# Designing a minibinder against a Cytophagales response regulator receiver protein

This site on a response regulator receiver protein from Cytophagales mixes aromatic and aliphatic side chains with charged groups and backbone that can form hydrogen bonds. A binder has to cover the greasy parts without leaving buried polar atoms unpartnered. The candidate is a helical minibinder of 65 residues. Every structure here is modelled, and each gain, loss or lack of effect is a computed estimate, not a measurement.

Target sequence: MATPSLNTPQSLATFVCLVDDTADYRSLVELIFKGYLPGCSLRSFENGQAFLNTLQQLSEKPNLVLLDQHMPGLSGYQTLVALKQQAQYRFIPIVMMSADASHSEISSFYGAGAATFLPKPMDFNTLTETLLTACQYASKLA

Starting binder: SGLTFEQEKAILTAQMTEPQRDFFLFMNQGVEQTLEDRKGEFSPEEADEVRFAFLNWWKEWVASQ

Predicted structure:
């Protein structure tokens, strides 16, 4: 009988980063990844600065970043711009998670290089399906 | 270039592998849904700026892979 190895994540596993200042939302997304997205790994961050600092220490770049729009301190926009200024990160797909973005904010995020927007908040089932779909499509390209 | 968004999209999608097309369409759906949810808040020119920003992102991302 073969047992699965748990010693090292494979390079084909989709690595997703979530950057969101809301602890309950981070816990919800972590629950979804753990319970429903076994082919994907998640690392969550409470703010943009923590994400940017840690990203430079990671041996593996994320395949996808879910980025909250409204965060105190370093905002979602500022985090996006900082990522796009660094050659090794500028092509990572950045998906903005937005509950209520203005016209000018949407234009600014796309102009700065966001890949797309997803609604926030979502009900549990819609969020799970959206994350599954994003993770599955990103992993097929790896 | 002087192409419309739909013309550029058609050229790009014809060159994609199936996994690329699926990922592209998923991301493009987010753009179009955002513009539809905000119908009336974007001029046609502003909506196209958003669409072309998305196409530029896609082209750079593919080139980086």
């Amino acid at each position: 009988m073969a047992t699965p190895s748990l010693n090292t994540p494979q390079s084909l596993a989709t690595f997703v980063c979530l950057v969101d200042d809301t602890a309950d939302y981070r816990s919800l997304v972590e629950l979804i990844f753990k319970g429903y997205l076994p082919g994907c790994s998640l690392r969550s961050f409470e703010n943009g600065q923590a994400f940017l600092n840690t990203l430079q220490q990671l041996s593996e770049k994320p395949n996808l970043v879910l980025l909250d729009q409204h965060m105190p301190g370093l905002s979602g926009y500022q985090t996006l711009v900082a990522l796009k200024q660094q050659a090794q990160y500028r092509f990572i797909p950045i998906v903005m998670m937005s509950a209520d973005a203005s016209h000018s904010e949407i234009s600014s995020f796309y102009g700065a290089g966001a890949a797309t927007f997803l609604p926030k908040p979502m009900d549990f089932n819609t969020l799970t399906e959206t994350l599954l779909t994003a993770c599955q499509y990103a992993s097929k390209l790896a | 270039s002087g192409l419309t968004f739909e013309q550029e999209k058609a050229i790009l999608t014809a060159q994609m592998t199936e996994p690329q097309r699926d990922f592209f369409l998923f991301m493009n759906q987010g753009v179009e849904q955002t513009l539809e949810d905000r119908k009336g808040e974007f001029s046609p020119e502003e909506a196209d700026e958003v669409r072309f920003a998305f196409l530029n992102w896609w082209k750079e991302w593919v080139a980086s892979q």

The starting design, which has no reliable docked position, is the first lead. Each step modifies the current lead, and swapped residues always belong to the binder.

## Ser64 to Val

Ser64 to Val, in helix 3, is predicted to be harmless but no help. Valine replaces a hydroxyl with a branched, nonpolar group, yet the binder's placement stays uncertain, so no contact can be assigned. Serine stays.

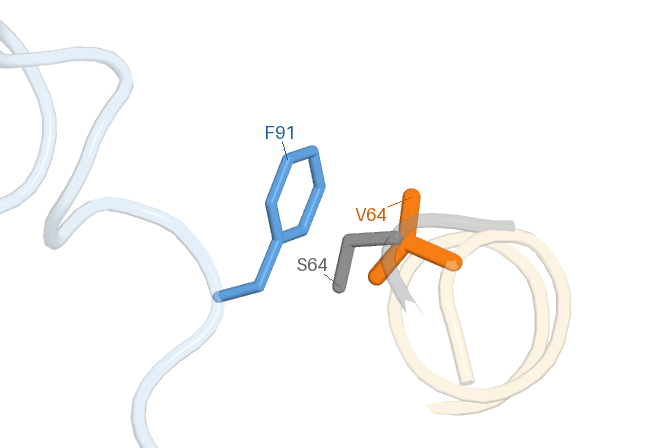
Ser64 to Val near target Phe91, with the old side chain gray, the new one orange and target residues blue. Each close-up shows one of several predicted models, with close polar atoms joined by dashes; some don't hold up in repeat predictions, and the text doesn't count them.

## Glu41 to Tyr

With Glu41 to Tyr, in a binder loop, the design scores level with the current lead. The new ring rests against target His103, a plausible aromatic pairing, but the contact brings no clear benefit and the swap is dropped.

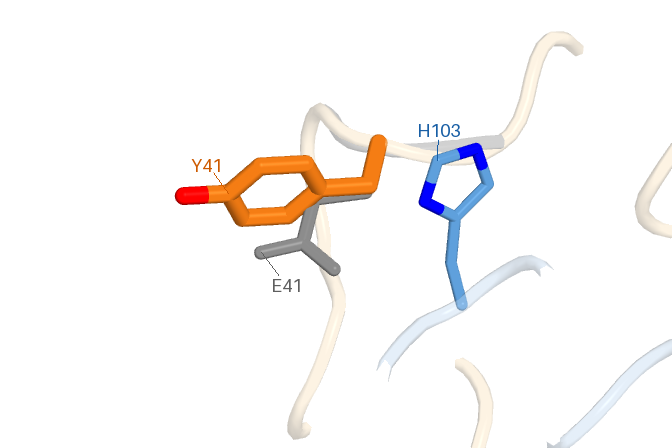
Glu41 to Tyr beside target His103.

## Phe42 to Lys

Phe42 to Lys, in the same loop, is predicted to impair binding. Neither version docks convincingly, so contacts cannot explain the loss. Trading a ring for a flexible, charged chain may remove useful nonpolar surface. Phenylalanine remains.

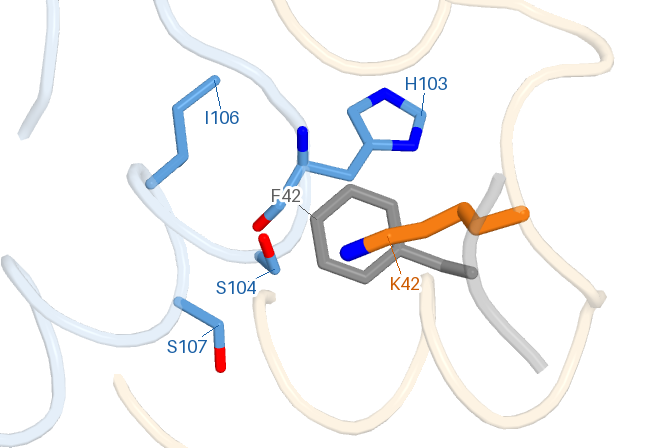
Phe42 to Lys with target His103, Ser104, Ile106 and Ser107.

## Glu60 to Ile and Ser64 to Val

When Glu60 to Ile and Ser64 to Val are combined in helix 3, computed binding goes down. Since Val64 alone is neutral, suspicion falls on Ile60 or on the pairing, though there is no dependable pose to show why. Both are discarded.

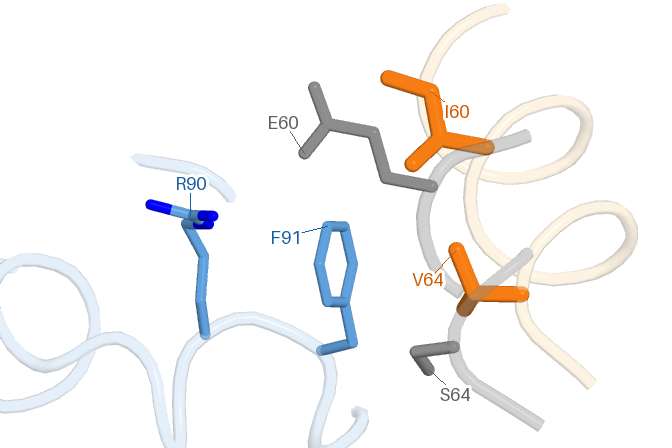
Glu60 to Ile and Ser64 to Val near target Arg90 and Phe91.

## Trp61 to Lys

Trp61 to Lys scores below the current lead and is rejected. Docking is unresolved before and after. The large indole on helix 3 may supply packing, within the binder or against the target, that lysine cannot.

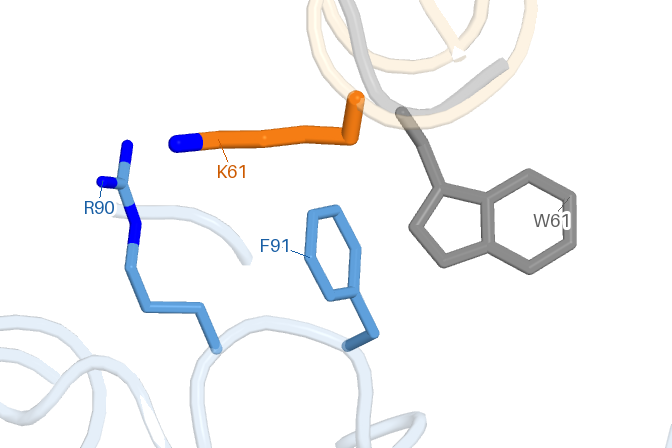
Trp61 to Lys near target Arg90 and Phe91, with the old binder laid onto the new pose.

## Arg38 to Leu

Arg38 to Leu, in helix 2, is predicted to improve binding. The previously unplaced binder now sits with Leu38 grazing target Ala101, Ser102, His103 and Ile106. Such light contact suggests that shedding a long, charged side chain may matter more than new packing. This design becomes the current lead.

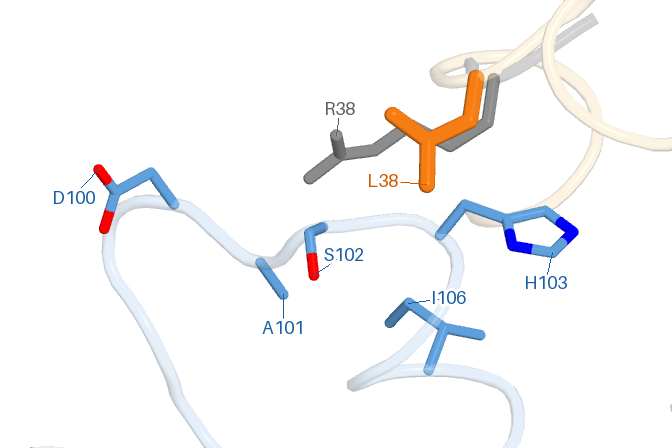
Arg38 to Leu with target Asp100, Ala101, Ser102, His103 and Ile106.

## Gln20 to Leu

The Gln20 to Leu variant is predicted to bind more weakly. Gln20, in helix 2, only brushes target Leu141. A leucine might seem a natural partner, but the model loses its settled pose, for reasons that contact does not reveal. Glutamine is retained.

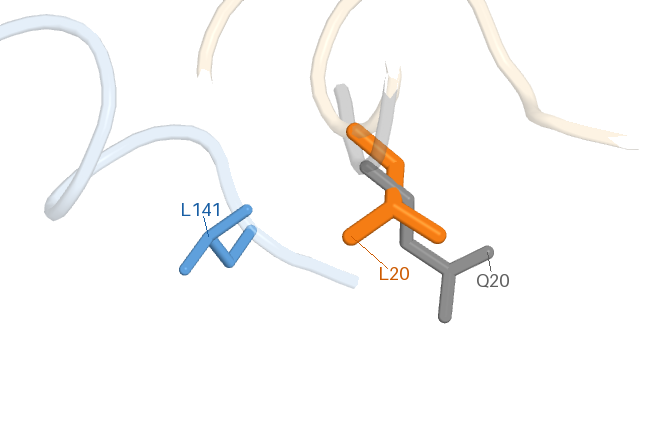
Gln20 to Leu beside target Leu141.

## Thr34 to Ile

Computed binding falls sharply with Thr34 to Ile. Threonine, in helix 2, lies against target Ile106, whereas the isoleucine variant has no trustworthy placement. Both side chains branch near the backbone, so the extra bulk or the missing polar group is the likelier cause. Threonine stays.

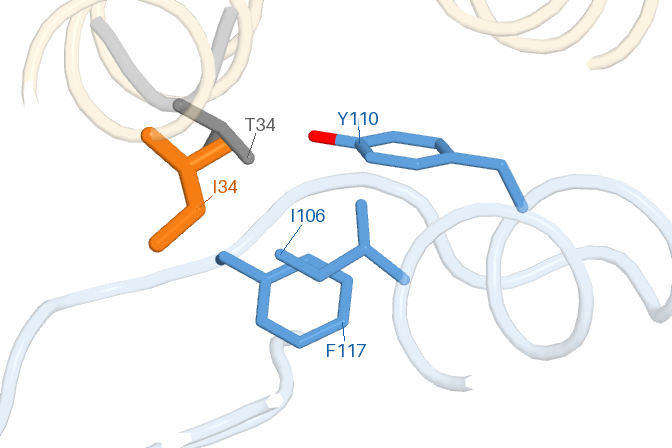
Thr34 to Ile with target Ile106, Tyr110 and Phe117.

## Phe54 to Gln

Phe54 to Gln, in helix 3, scores far above the current lead and replaces it. Phenylalanine makes only glancing contact with target Ala115. Glutamine lies against target Tyr110 and hydrogen-bonds to the Ala115 backbone.

The wider interface shifts too. Binder Val50 meets target Ser107, while binder Trp57 gains packing on Phe91 and a hydrogen bond to the Arg90 backbone. Binder Asp22 loses its salt bridge to Lys140, binder Val31 its backbone hydrogen bond to Thr116, and binder Trp61 its contact with Pro93. A slimmer, polar side chain probably lets helix 3 seat better.

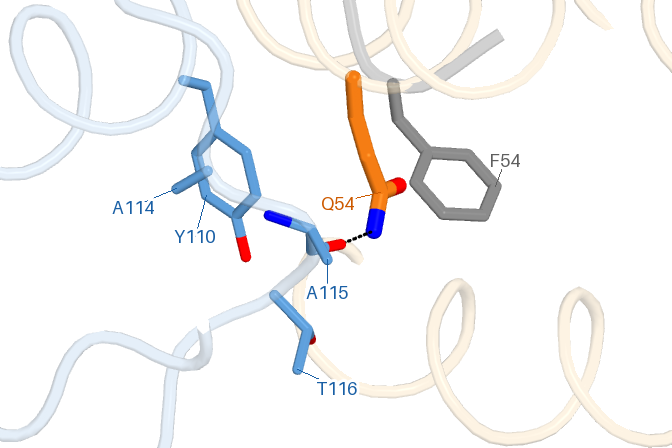
Phe54 to Gln with target Tyr110, Ala114, Ala115 and Thr116.

## Asp22 to Ser

Asp22 to Ser leaves computed binding essentially unchanged. Either residue rests on target Tyr137 from helix 2. With the Lys140 salt bridge already gone, the charge appears dispensable. The lead keeps aspartate.

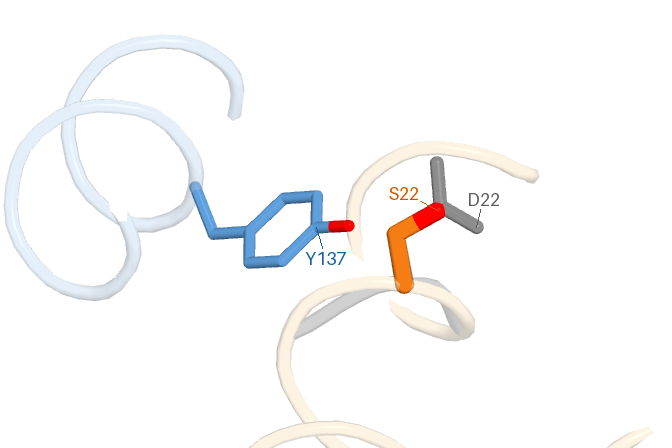
Asp22 to Ser beside target Tyr137.

## Thr34 to Asn

Thr34 to Asn is predicted to be harmless. Asparagine preserves the packing on target Ile106 and Phe117 and adds hydrogen bonds to Tyr110 and the Phe117 backbone, which may only repay the cost of shedding water. Together with the isoleucine result on an earlier lead, this suggests a preference for small polar residues. The swap is not adopted.

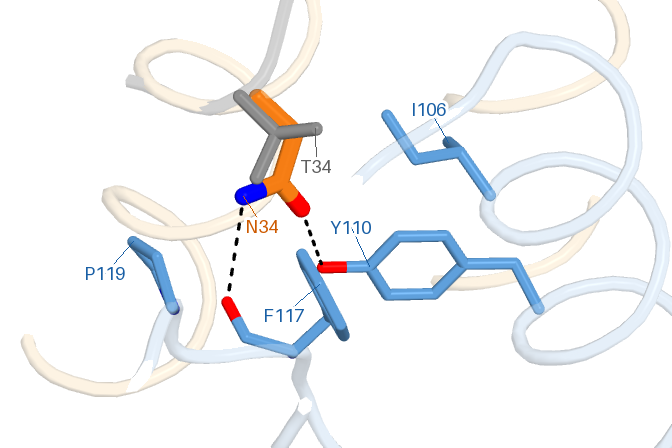
Thr34 to Asn with target Ile106, Tyr110, Phe117 and Pro119.

## Phe26 to Tyr

Phe26 to Tyr scores about even with the current lead. Both rings reach from helix 2 to target Thr133, Ala134 and Tyr137, and the added hydroxyl bonds to the Thr130 backbone. The shared ring seems to do the work, and phenylalanine stays.

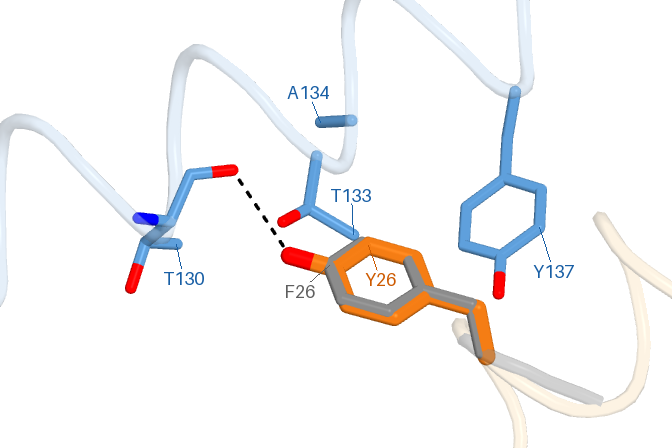
Phe26 to Tyr with target Thr130, Thr133, Ala134 and Tyr137.

## Phe42 to Thr and Glu46 to Lys

Together, Phe42 to Thr in the loop and Glu46 to Lys in helix 3 are predicted to be harmful. Phe42 covers target His103 and Ile106; threonine touches and hydrogen-bonds to His103 but gives up Ile106. Lys46 merely lies against His103, losing the glutamate's hydrogen bond, and binder Leu38 gains contact with that histidine. Losing the ring would fit the Lys42 result, but these swaps cannot be separated. Neither is kept.

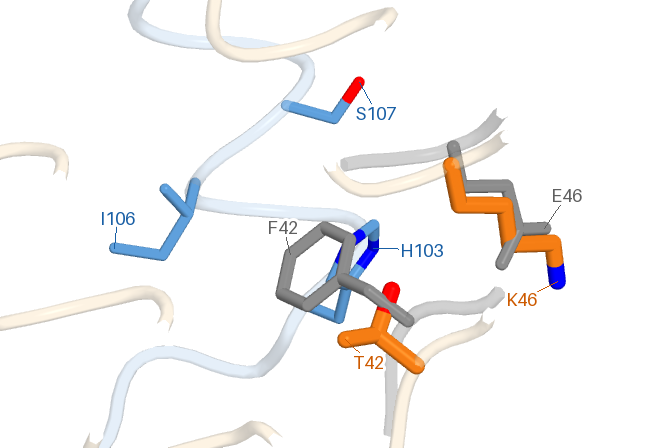
Phe42 to Thr and Glu46 to Lys with target His103, Ile106 and Ser107.

## Leu38 to Phe and Gln54 to Asp

Pairing Leu38 to Phe with Gln54 to Asp makes little predicted difference. Phe38 packs against target His103 and Ile106, where leucine only skims Ala101 and Ile106. The shorter Asp54 still meets Tyr110 but loses the hydrogen bond to the Ala115 backbone. Binder Trp58 also loses its bond to that backbone, and binder Glu46 its bond to His103. Better packing may offset these losses, or both swaps may be neutral. The lead is unchanged.

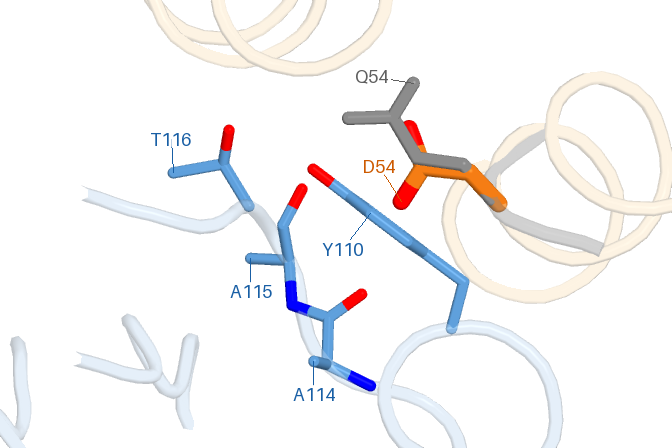
Gln54 to Asp with target Tyr110, Ala114, Ala115 and Thr116.

## Glu60 to Lys

Computed binding holds steady after Glu60 to Lys. Both long side chains lean on target Phe91, and binder Phe26 picks up contact with Thr130. The sign of the charge seems unimportant in this pose, and glutamate stays.

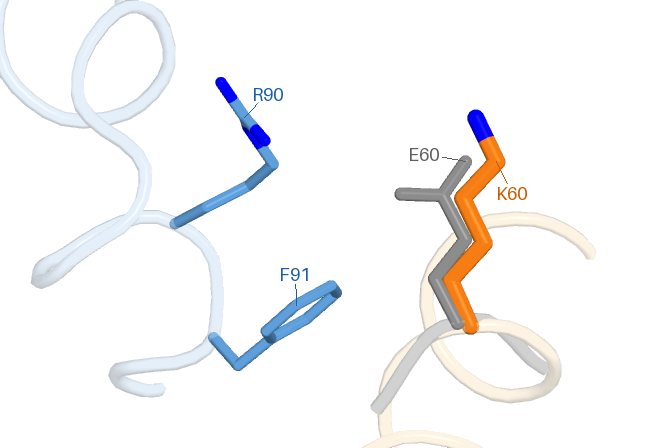
Glu60 to Lys near target Arg90 and Phe91.

## Gly30 to Leu and Val31 to Leu

With Gly30 to Leu and Val31 to Leu in helix 2, the design is predicted to bind more tightly. Glycine scarcely reaches target Tyr110, Thr116 and Phe117, while Leu30 packs against the strand residues Thr116 and Leu118. Leu31 keeps valine's contact with Tyr110. Binder Phe26 gains Thr130, and binder Glu46 loses its hydrogen bond to His103.

Filling the space over the strand may help, as may leucine's greater preference for helices, but neither swap can take sole credit. Both are carried forward.

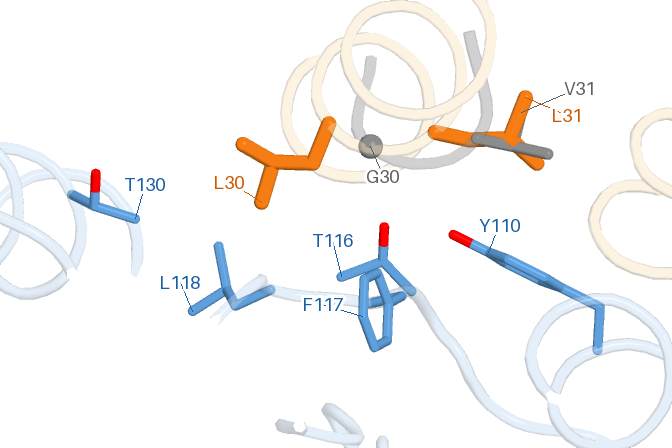
Gly30 to Leu and Val31 to Leu with target Tyr110, Thr116, Phe117, Leu118 and Thr130.

## What this target wants from a binder

The best design combines Gly30 to Leu, Val31 to Leu, Arg38 to Leu and Phe54 to Gln. It scores far above the start, and its interface is modelled with confidence.

Final binder: SGLTFEQEKAILTAQMTEPQRDFFLFMNQLLEQTLEDLKGEFSPEEADEVRFAQLNWWKEWVASQ

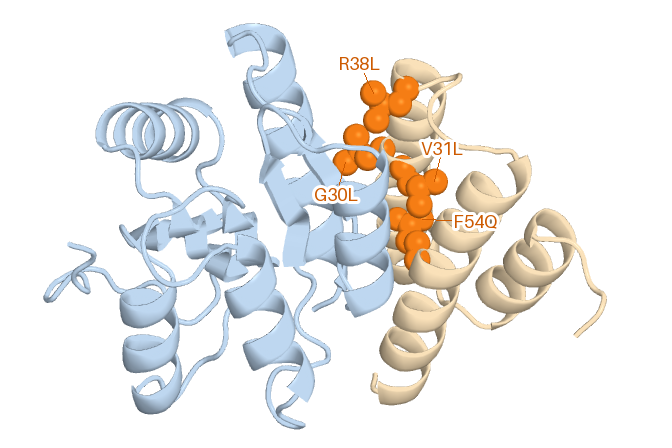
The final complex, with the target pale blue, the binder pale orange and side chains that differ from the start as orange spheres.

The predictions favor a nonpolar face on helix 2. Binder Phe23 covers target Pro93, Tyr137, Ala138 and Leu141, and an aromatic at position 26 lies along the same target helix. Binder Met27 and Leu30 cover the strands, with Leu31 on target Tyr110. In the loop, binder Phe42 caps target His103 and Ile106 and seems best left aromatic.

On helix 3, the models pair packing with hydrogen bonds to the target's backbone. Binder Trp57 spreads over target Phe91, Ile92, Pro93, Gly113 and Ala115 and bonds to Arg90, while binder Gln54 and Trp58 bond to Ala115. Binder Trp61 meets target Phe91 and Leu141. Positions 23, 27, 57 and 58 are never varied, so their roles rest on the structure alone.

The predictions also favor small or slim polar residues at binder positions 34 and 54, and leucine over arginine at 38. They argue against Leu20, Ile34, Phe54, Lys42 and Lys61, and more tentatively Ile60. Extra hydrogen bonds at positions 26 and 34 bring no computed gain, and added hydrophobicity is predicted to help only in some places.